# Tuning a minibinder against a PTS EIIA domain

How can a small helical protein cover a surface that mixes greasy side chains with charged ones? This site on a PTS EIIA type-2 domain-containing protein from Tetragenococcus posed that problem, with leucines and isoleucines lying among arginines, lysines and acidic residues. Burying nonpolar surface is generally favorable, but taking water away from a charge is costly unless a partner replaces it.

Target sequence: MKHDQLFNIYKEQNFSSKEEILTFLSKESCKYTGISNIEFKNEILKREEQGSIEIAPGVLLPHFESSSFIKSKIFILPIKPEIKEWNEEIQNVHLVIAILLKTDEDSSIKQKITQFTRKLADDDYLDRLMNAETKNNN

Starting binder, 67 residues: MSEKEKKKKEKKKEAELFKLFLKAEGVKEPPPTFEEFEEMMSKDGQARKNIRVYKAFEPLVKFLARD

Predicted starting complex, target first:
């Protein structure tokens, strides 16, 4: 059986569009949650309507909470070559970090996500993620 | 609203986000006063960078700070 891990890094996926990335994320989330592809995409789009998901130039942090998630998950997608336009306000996307939040998540897991989120303020750490040097060992 | 009032209102919002993140990290000490927060922002460049990032993902910070 594969280990069920919080951090999941996916390299060399050859994404060429936002739609391919959303489709991949929704497909991967279905392996660990009960949320449908349509529901996943709708939640991401809803999050984008609430405010920008860009945390640094070309680095996106889509995230949402759902009671349908069995576990929280973090998907880290280095994007090479970069996506030129994600939407009217976001260009040159080279790193997508999706955080899927289980409603009523265990405090120890929330602490791990908190520690990860603090690291995202560090440009050197973002560069390391872009190169996939931070693997599934947290 | 004057530019001074806009900046102070924004600083107060940043101070509240910082308090939420400390709660999410499990910090048990009392959060800084607004004056202490302002002093920290004036002298700590990393703290200023951190708060700008937290503003970009405020819903996540609120989730993490929730009991």
């Amino acid at each position: 059986m594969k280990h069920d891990q919080l951090f999941n890094i996916y390299k060399e996926q050859n994404f060429s569009s936002k739609e391919e990335i959303l489709t991949f994320l929704s497909k991967e989330s279905c392996k660990y949650t009960g949320i449908s592809n349509i529901e996943f995409k709708n939640e991401i789009l809803k999050r984008e309507e609430q405010g920008s998901i860009e945390i640094a130039p070309g680095v996106l942090l889509p995230h949402f909470e759902s009671s349908s998630f069995i576990k929280s998950k973090i998907f880290i997608l280095p994007i090479k070559p970069e996506i030129k336009e994600w939407n009217e306000e976001i260009q040159n996307v080279h790193l997508v970090i999706a955080i899927l939040l289980k409603t009523d998540e265990d405090s120890s897991i929330k602490q791990k996500i908190t520690q990860f989120t603090r690291k995202l303020a560090d440009d050197d750490y973002l560069d390391r993620l872009m190169n996939a040097e931070t693997k599934n060992n947290n | 609203m004057s530019e001074k009032e806009k900046k102070k209102k924004e600083k107060k919002k940043e101070a509240e986000l910082f308090k939420l993140f400390l709660k999410a990290e499990g910090v048990k000490e009392p959060p800084p006063t607004f004056e202490e927060f302002e002093e920290m922002m004036s002298k700590d460049g990393q703290a200023r960078k951190n708060i700008r990032v937290y503003k970009a993902f405020e819903p996540l910070v609120k989730f993490l700070a929730r009991d």

All structures and effects on binding described here were computed, not measured in an experiment. Each step was built on the best design so far and compared with it.

## 1. F57D

F57D was predicted to diminish binding. Phe57, in the binder's third helix, had rested against the target's Ile55, Leu61 and Thr117. With aspartate, the binder could not be placed reliably, perhaps because a carboxylate is costly to bury on such a nonpolar patch.

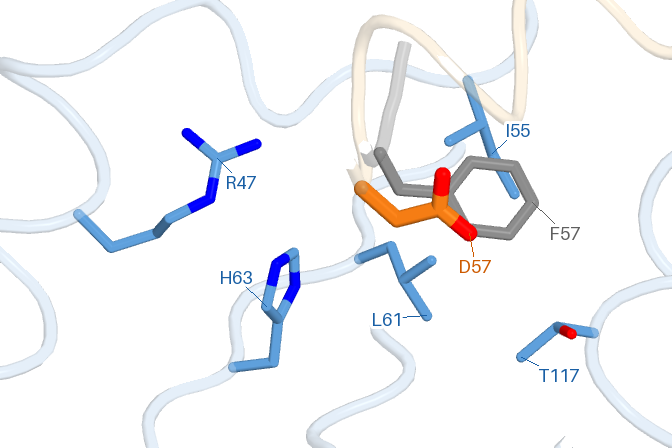
F57D near target Ile55, Leu61 and Thr117, with the old side chain gray, the new one orange and target residues blue. Each close-up shows one of several predicted models, with close polar atoms joined by dashes; a bond that most other predictions lack is treated as absent in the text.

## 2. F57K

F57K also reduced predicted binding. Replacing the same ring with a positive charge again left the binding geometry uncertain, suggesting that neither sign of charge suited this spot. The starting design remained the best so far.

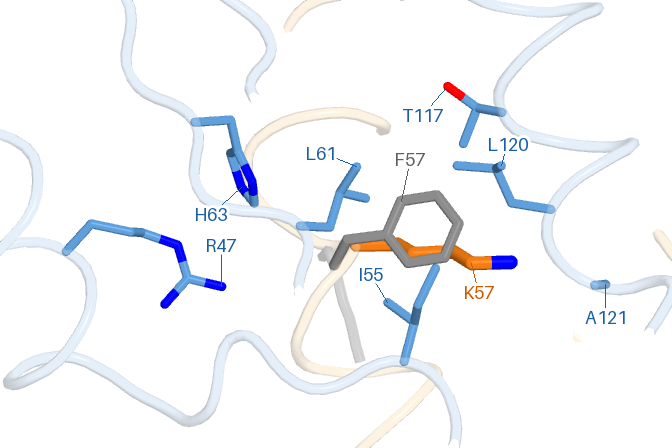
F57K with target Arg47, Ile55, Leu61 and Thr117.

## 3. F21I + F57G

With F21I + F57G, computed binding went up sharply. In the binder's first helix, Phe21 had met target Thr117 and Arg118, whereas Ile21 met Thr114. Gly57 gave up the ring's contacts and only grazed target Arg47, Leu61 and His63.

Elsewhere, binder Gln46 gained a hydrogen bond to the backbone of target Ala121, binder Asn50 settled against that alanine, and binder Val53 reached target Leu120. Removing bulk may have let the third helix seat better, although neither substitution was tested alone. Both were carried forward.

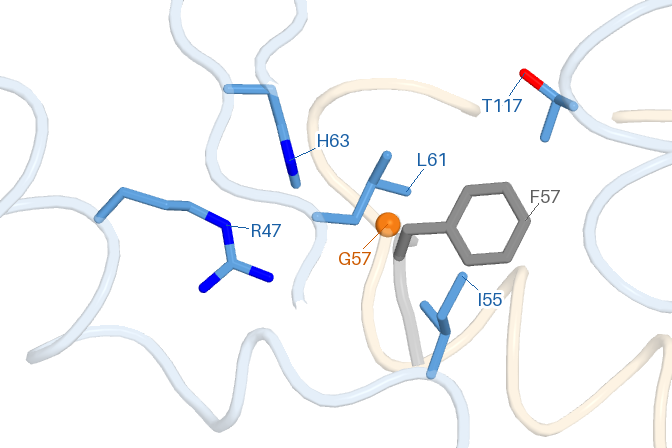
F57G among target Arg47, Ile55, Leu61, His63 and Thr117.

## 4. Y54T + F63L

Y54T + F63L was expected to reduce affinity greatly. Binder Tyr54 had touched target Thr117 and hydrogen-bonded to Arg118. Binder Phe63, late in the third helix, had spread across target Glu65, Leu101, Lys102, Glu105 and Lys110. No dependable complex emerged. Leucine may have covered too little of that broad surface, but its effect could not be separated from threonine's.

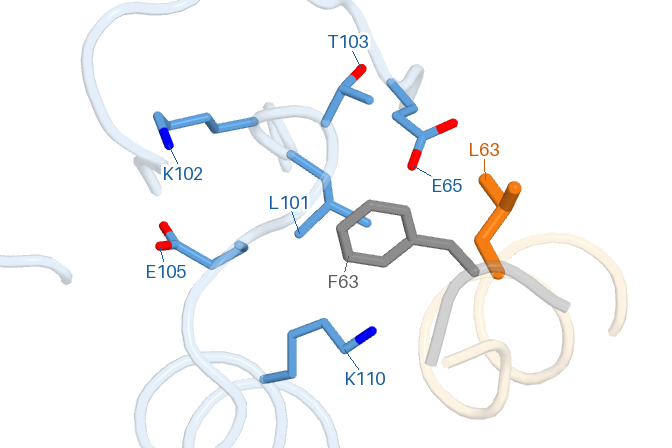
F63L beside target Glu65, Leu101, Lys102 and Lys110.

## 5. A56M + G57H

Predicted binding was much reduced by A56M + G57H. Binder Met56 kept alanine's backbone hydrogen bond to target Arg47 and its contact with Ile55, but lost Ile53. Binder His57 pressed against target Leu61, which glycine had only brushed.

Although binder Leu60 gained target Thr117, binder Ile21 lost target Thr114, and binder Val53 lost target Ile55 and Leu120. The added bulk plausibly shifted the helix out of its close fit.

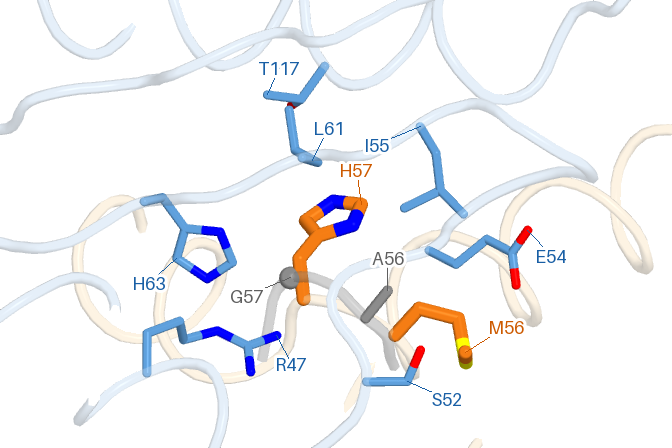
A56M + G57H with target Arg47, Ile55, Leu61 and His63.

## 6. E25L + K49V

Computed binding went down steeply with E25L + K49V. Two salt bridges were removed together: binder Glu25, in the first helix, to target Arg118, and binder Lys49, in the third, to target Asp123. The variant had no trustworthy placement, possibly because hydrocarbon side chains offered those target charges no partner.

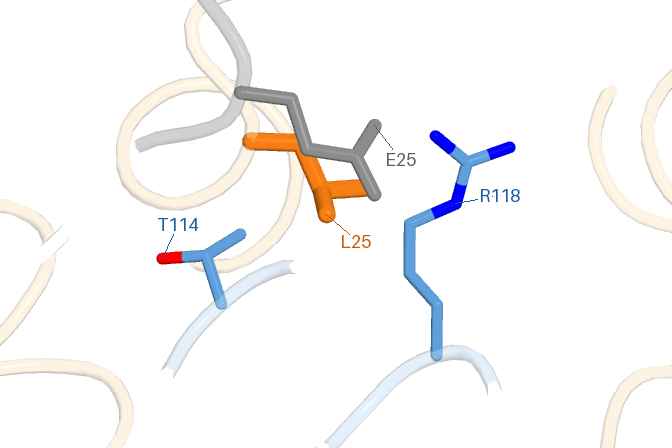
E25L next to target Thr114 and Arg118.

## 7. L64I

L64I was predicted to diminish binding severely. Binder Leu64 had nestled against Lys110, Ile113 and Thr114 on a target helix, and its isomer gave no convincing bound arrangement. Isoleucine is similarly greasy but branches nearer the backbone and favors helices less, so shape probably mattered here.

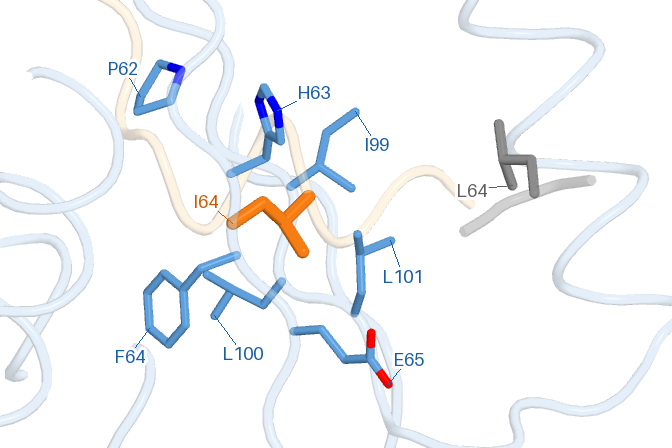
L64I overlaid on the earlier design's pose, with target His63, Glu65, Ile99 and Leu101.

## 8. A24N + P59L

A24N + P59L strongly reduced predicted binding. Binder Asn24, in the first helix, skimmed target Thr114 just as alanine had. Binder Pro59 had touched target Arg47 and His63, but leucine kept only Arg47.

Binder Leu60 gained target Thr117, while binder Ile21 lost target Thr114 and binder Tyr54 lost its hydrogen bond to target Arg118. Proline's compact ring may have helped set the local geometry, though either substitution could have been responsible.

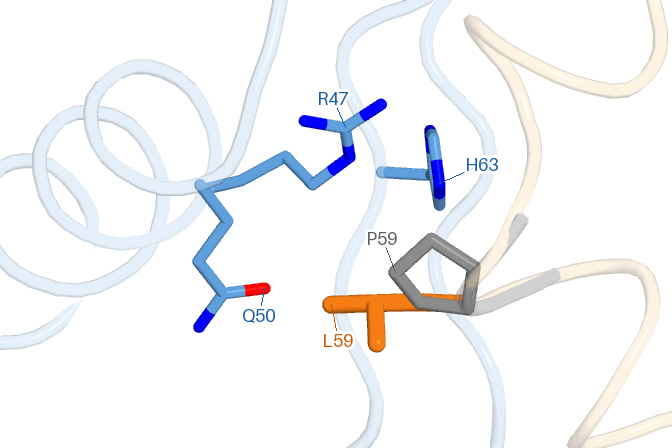
P59L near target Arg47, Gln50 and His63.

## 9. A24L + L60F

A24L + L60F was expected to reduce affinity by a wide margin. Binder Ala24 had scarcely reached target Thr114, whereas binder Leu60 had lain on the target's strand residues His63, Ile99 and Leu101. The new complex was too uncertain to interpret, but crowding by either larger side chain was plausible.

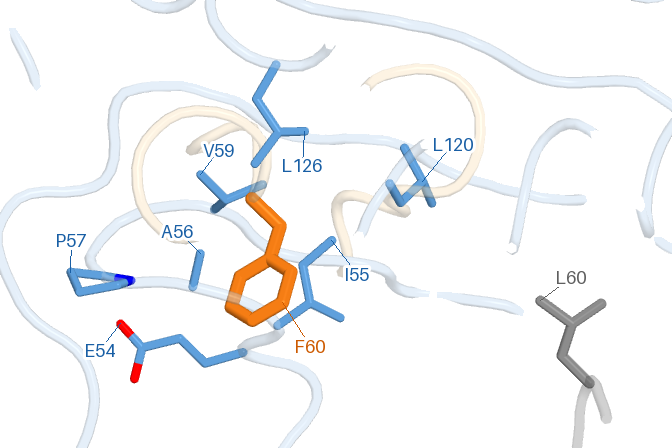
L60F overlaid on the earlier design's pose, with target Ile55, Val59 and Leu120.

## 10. Y54L

Y54L was predicted to boost binding. Binder Tyr54's contact with target Thr117 and hydrogen bond to Arg118 disappeared, and leucine made no persistent contact of its own. However, binder Ile21 moved from target Thr114 to Arg118, and binder Leu60 gained target Thr117.

The benefit may have been indirect, with a smaller, helix-friendly residue letting its neighbors settle. Leu54 joined Ile21 and Gly57 in the best design so far.

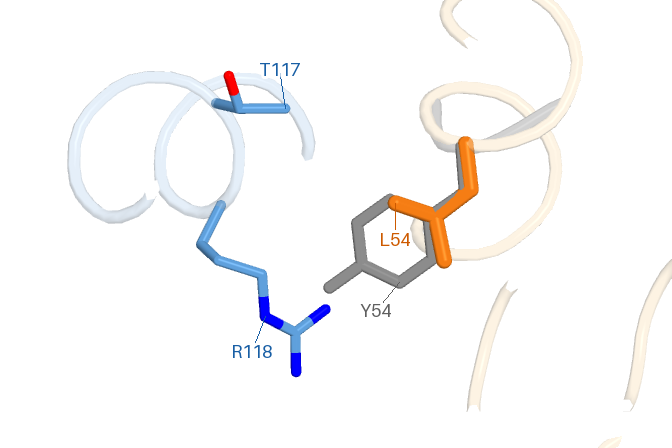
Y54L beside target Thr117 and Arg118.

## 11. L60Y

With L60Y, computed binding went down sharply. Binder Leu60 had fitted among target His63, Ile99, Leu101 and Thr117, and tyrosine left no credible docking geometry. Its rigid ring may have been too large, or its hydroxyl too costly to bury.

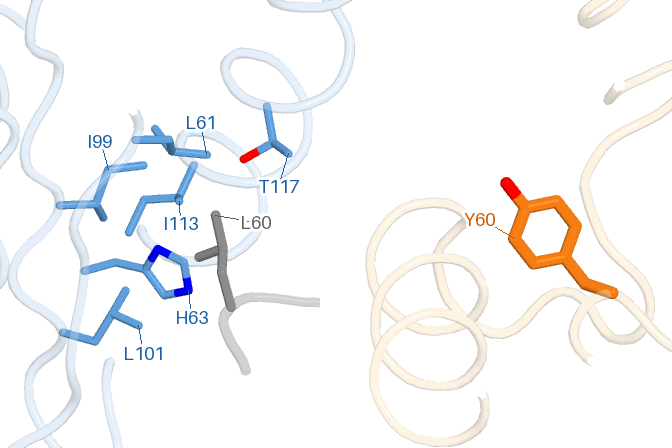
L60Y overlaid on the earlier design's pose, with target His63, Ile99, Leu101 and Thr117.

## 12. E25D + R66Y

Predicted binding was greatly reduced by E25D + R66Y. Binder Glu25 had contacted target Gln111 and Thr114 and formed a salt bridge with Arg118. Binder Arg66, in the terminal loop, had paired with target Glu65 and made a backbone hydrogen bond to Lys110.

The variant could not be positioned with confidence. Aspartate keeps the charge but shortens the reach, and tyrosine is neutral, so both bridges may have suffered.

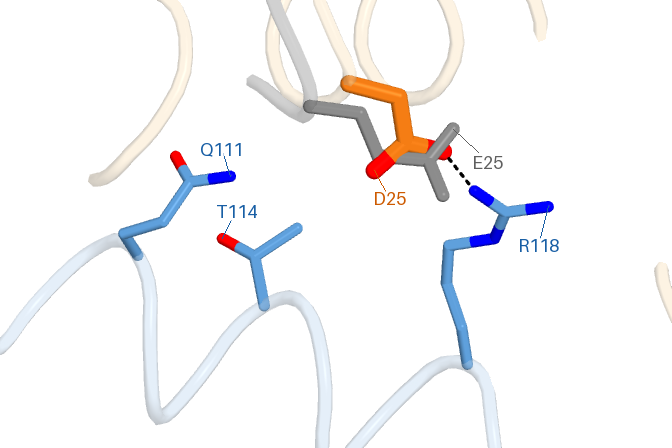
E25D with target Gln111, Thr114 and Arg118.

## 13. A24N + F63Y

A24N + F63Y was predicted to diminish binding substantially. Binder Asn24 leaned on target Thr114 more than alanine had. Binder Tyr63 retained the ring's contacts with target Glu65, Leu101, Lys102 and Lys110, trading a backbone hydrogen bond to Lys110 for a bond to the backbone of Lys102. These modest changes did not explain so large a loss.

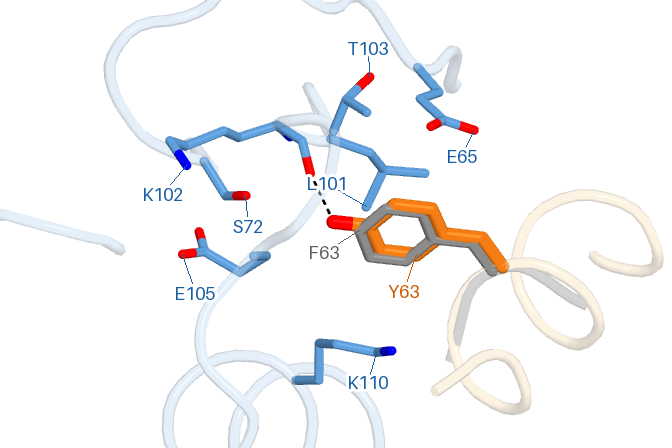
F63Y among target Glu65, Leu101, Lys102 and Lys110.

## 14. L64Y

L64Y was expected to reduce affinity drastically. Binder Leu64 had fitted against target Lys110, Ile113 and Thr114, but tyrosine yielded no reliable complex. Together with L64I, this suggested a spot selective for leucine's size and shape.

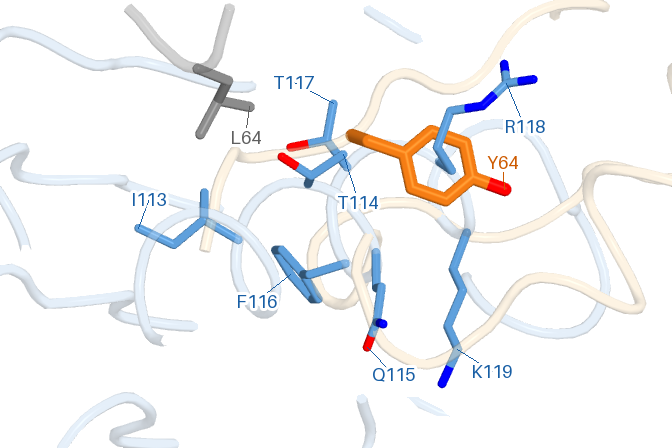
L64Y overlaid on the earlier design's pose, with target Ile113, Thr114 and Thr117.

## 15. R52E

Computed binding went down with R52E. Arg52, in the binder's third helix, had lain against target Ile55. Glutamate made no lasting contact, although binder Ile21 regained target Thr114. Arginine's long chain probably supplied useful packing, and the reversed charge may also have been unwelcome near target Glu54.

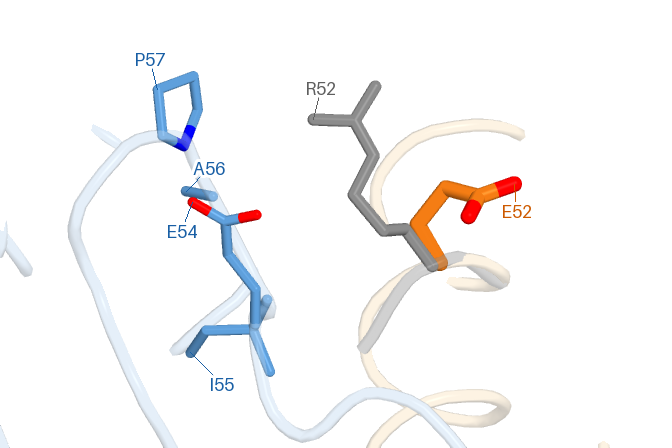
R52E near target Glu54, Ile55, Ala56 and Pro57.

## 16. E25L + Q46E

E25L + Q46E left predicted binding far lower. Binder Glu25 had bridged to target Arg118, and binder Gln46 had hydrogen-bonded to the backbone of target Ala121. No well-defined placement remained. Leucine cannot form a salt bridge, and glutamate lacks glutamine's hydrogen-bond donor, so either change could have hurt.

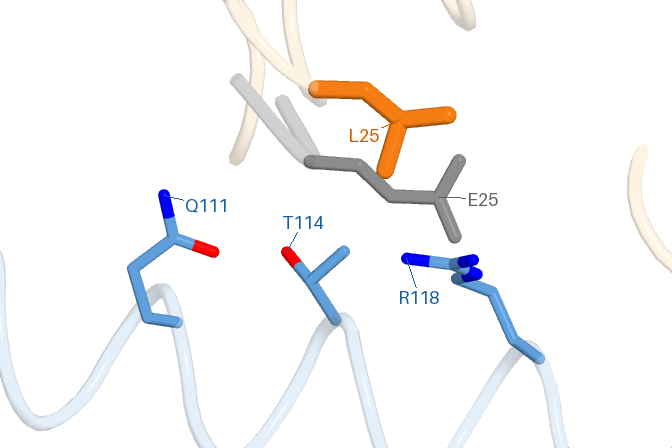
E25L beside target Gln111, Thr114 and Arg118.

## 17. I21F + N50L

I21F + N50L was expected to enhance affinity. Binder Ile21 had touched only target Arg118, while the restored phenylalanine spanned Thr114, Thr117 and Arg118. In the third helix, binder Leu50 turned asparagine's glancing contacts with target Arg118 and Ala121 into firmer packing.

Binder Glu25 stopped packing against target Arg118 but kept the salt bridge, and binder Leu60 lost target Thr117. Better nonpolar coverage of the target helix apparently outweighed those losses. Both substitutions were carried forward, their separate contributions unknown.

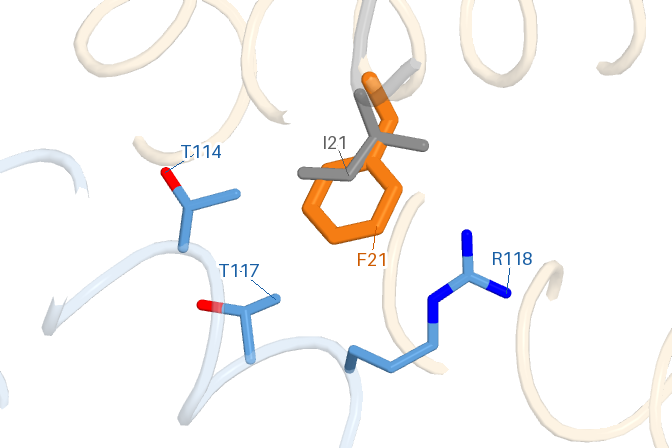
I21F with target Thr114, Thr117 and Arg118.

## 18. G57Y + L64I

G57Y + L64I was predicted to diminish binding heavily. Binder Gly57 had lightly touched target Arg47 and His63, and binder Leu64 had held its place against target Lys110, Ile113 and Thr114. The variant's orientation was unresolved. L64I had already been damaging alone, so any additional crowding from tyrosine remained conjecture.

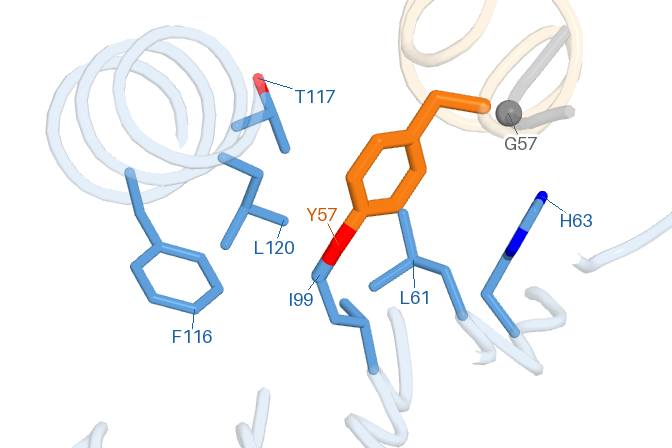
G57Y among target Leu61, His63, Ile99 and Thr117.

## 19. A24Q + E25Q

Predicted binding was reduced by A24Q + E25Q. Binder Gln24 made fuller contact with target Thr114 than alanine had and added a backbone hydrogen bond to Gln111. Neutral binder Gln25, however, lost the salt bridge to target Arg118. Binder Leu50 also left that arginine, and binder Phe63 lost its backbone hydrogen bond to target Lys110. The new contacts seemingly could not compensate.

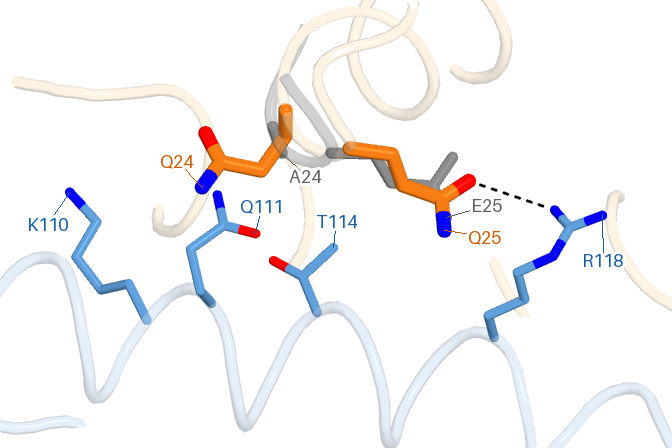
A24Q + E25Q near target Lys110, Gln111, Thr114 and Arg118.

## What this target wants from a binder

The best design overall came from step 17: MSEKEKKKKEKKKEAELFKLFLKAEGVKEPPPTFEEFEEMMSKDGQARKLIRVLKAGEPLVKFLARD

It differed from the start by N50L + Y54L + F57G, and its predicted binding was greatly improved, with a confidently modelled interface.

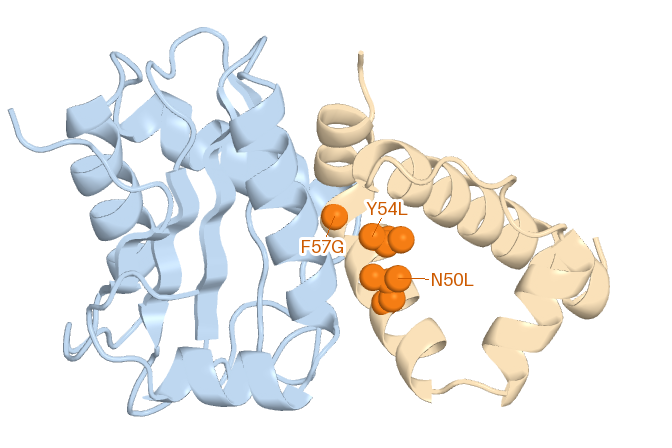
The final complex, with the target pale blue, the binder pale orange and side chains that differ from the start as orange spheres.

The predictions favored a nonpolar face on the binder's third helix. Leu60 and Phe63 covered the target strands around Leu101, Leu64 met the target helix at Ile113, and Val53 lay against target Ile55, Leu120 and Ala121. The best combinations also kept binder Ala56, Gly57 and Pro59 compact, paired binder Phe21 with Leu50 around target Arg118, and used leucine over tyrosine at binder position 54.

Around that face, they favored long charged side chains: binder Glu25, Lys49 and Arg66 opposite target Arg118, Asp123 and Glu65, respectively, and binder Arg52 along target Ile55.

The clearest things to avoid in the binder, from single substitutions, were a charge at 57, tyrosine at 60, isoleucine or tyrosine at 64, and glutamate at 52. Less directly, the predictions for paired substitutions argued against adding bulk at 56 and 57, replacing Phe63, or disturbing the salt bridges.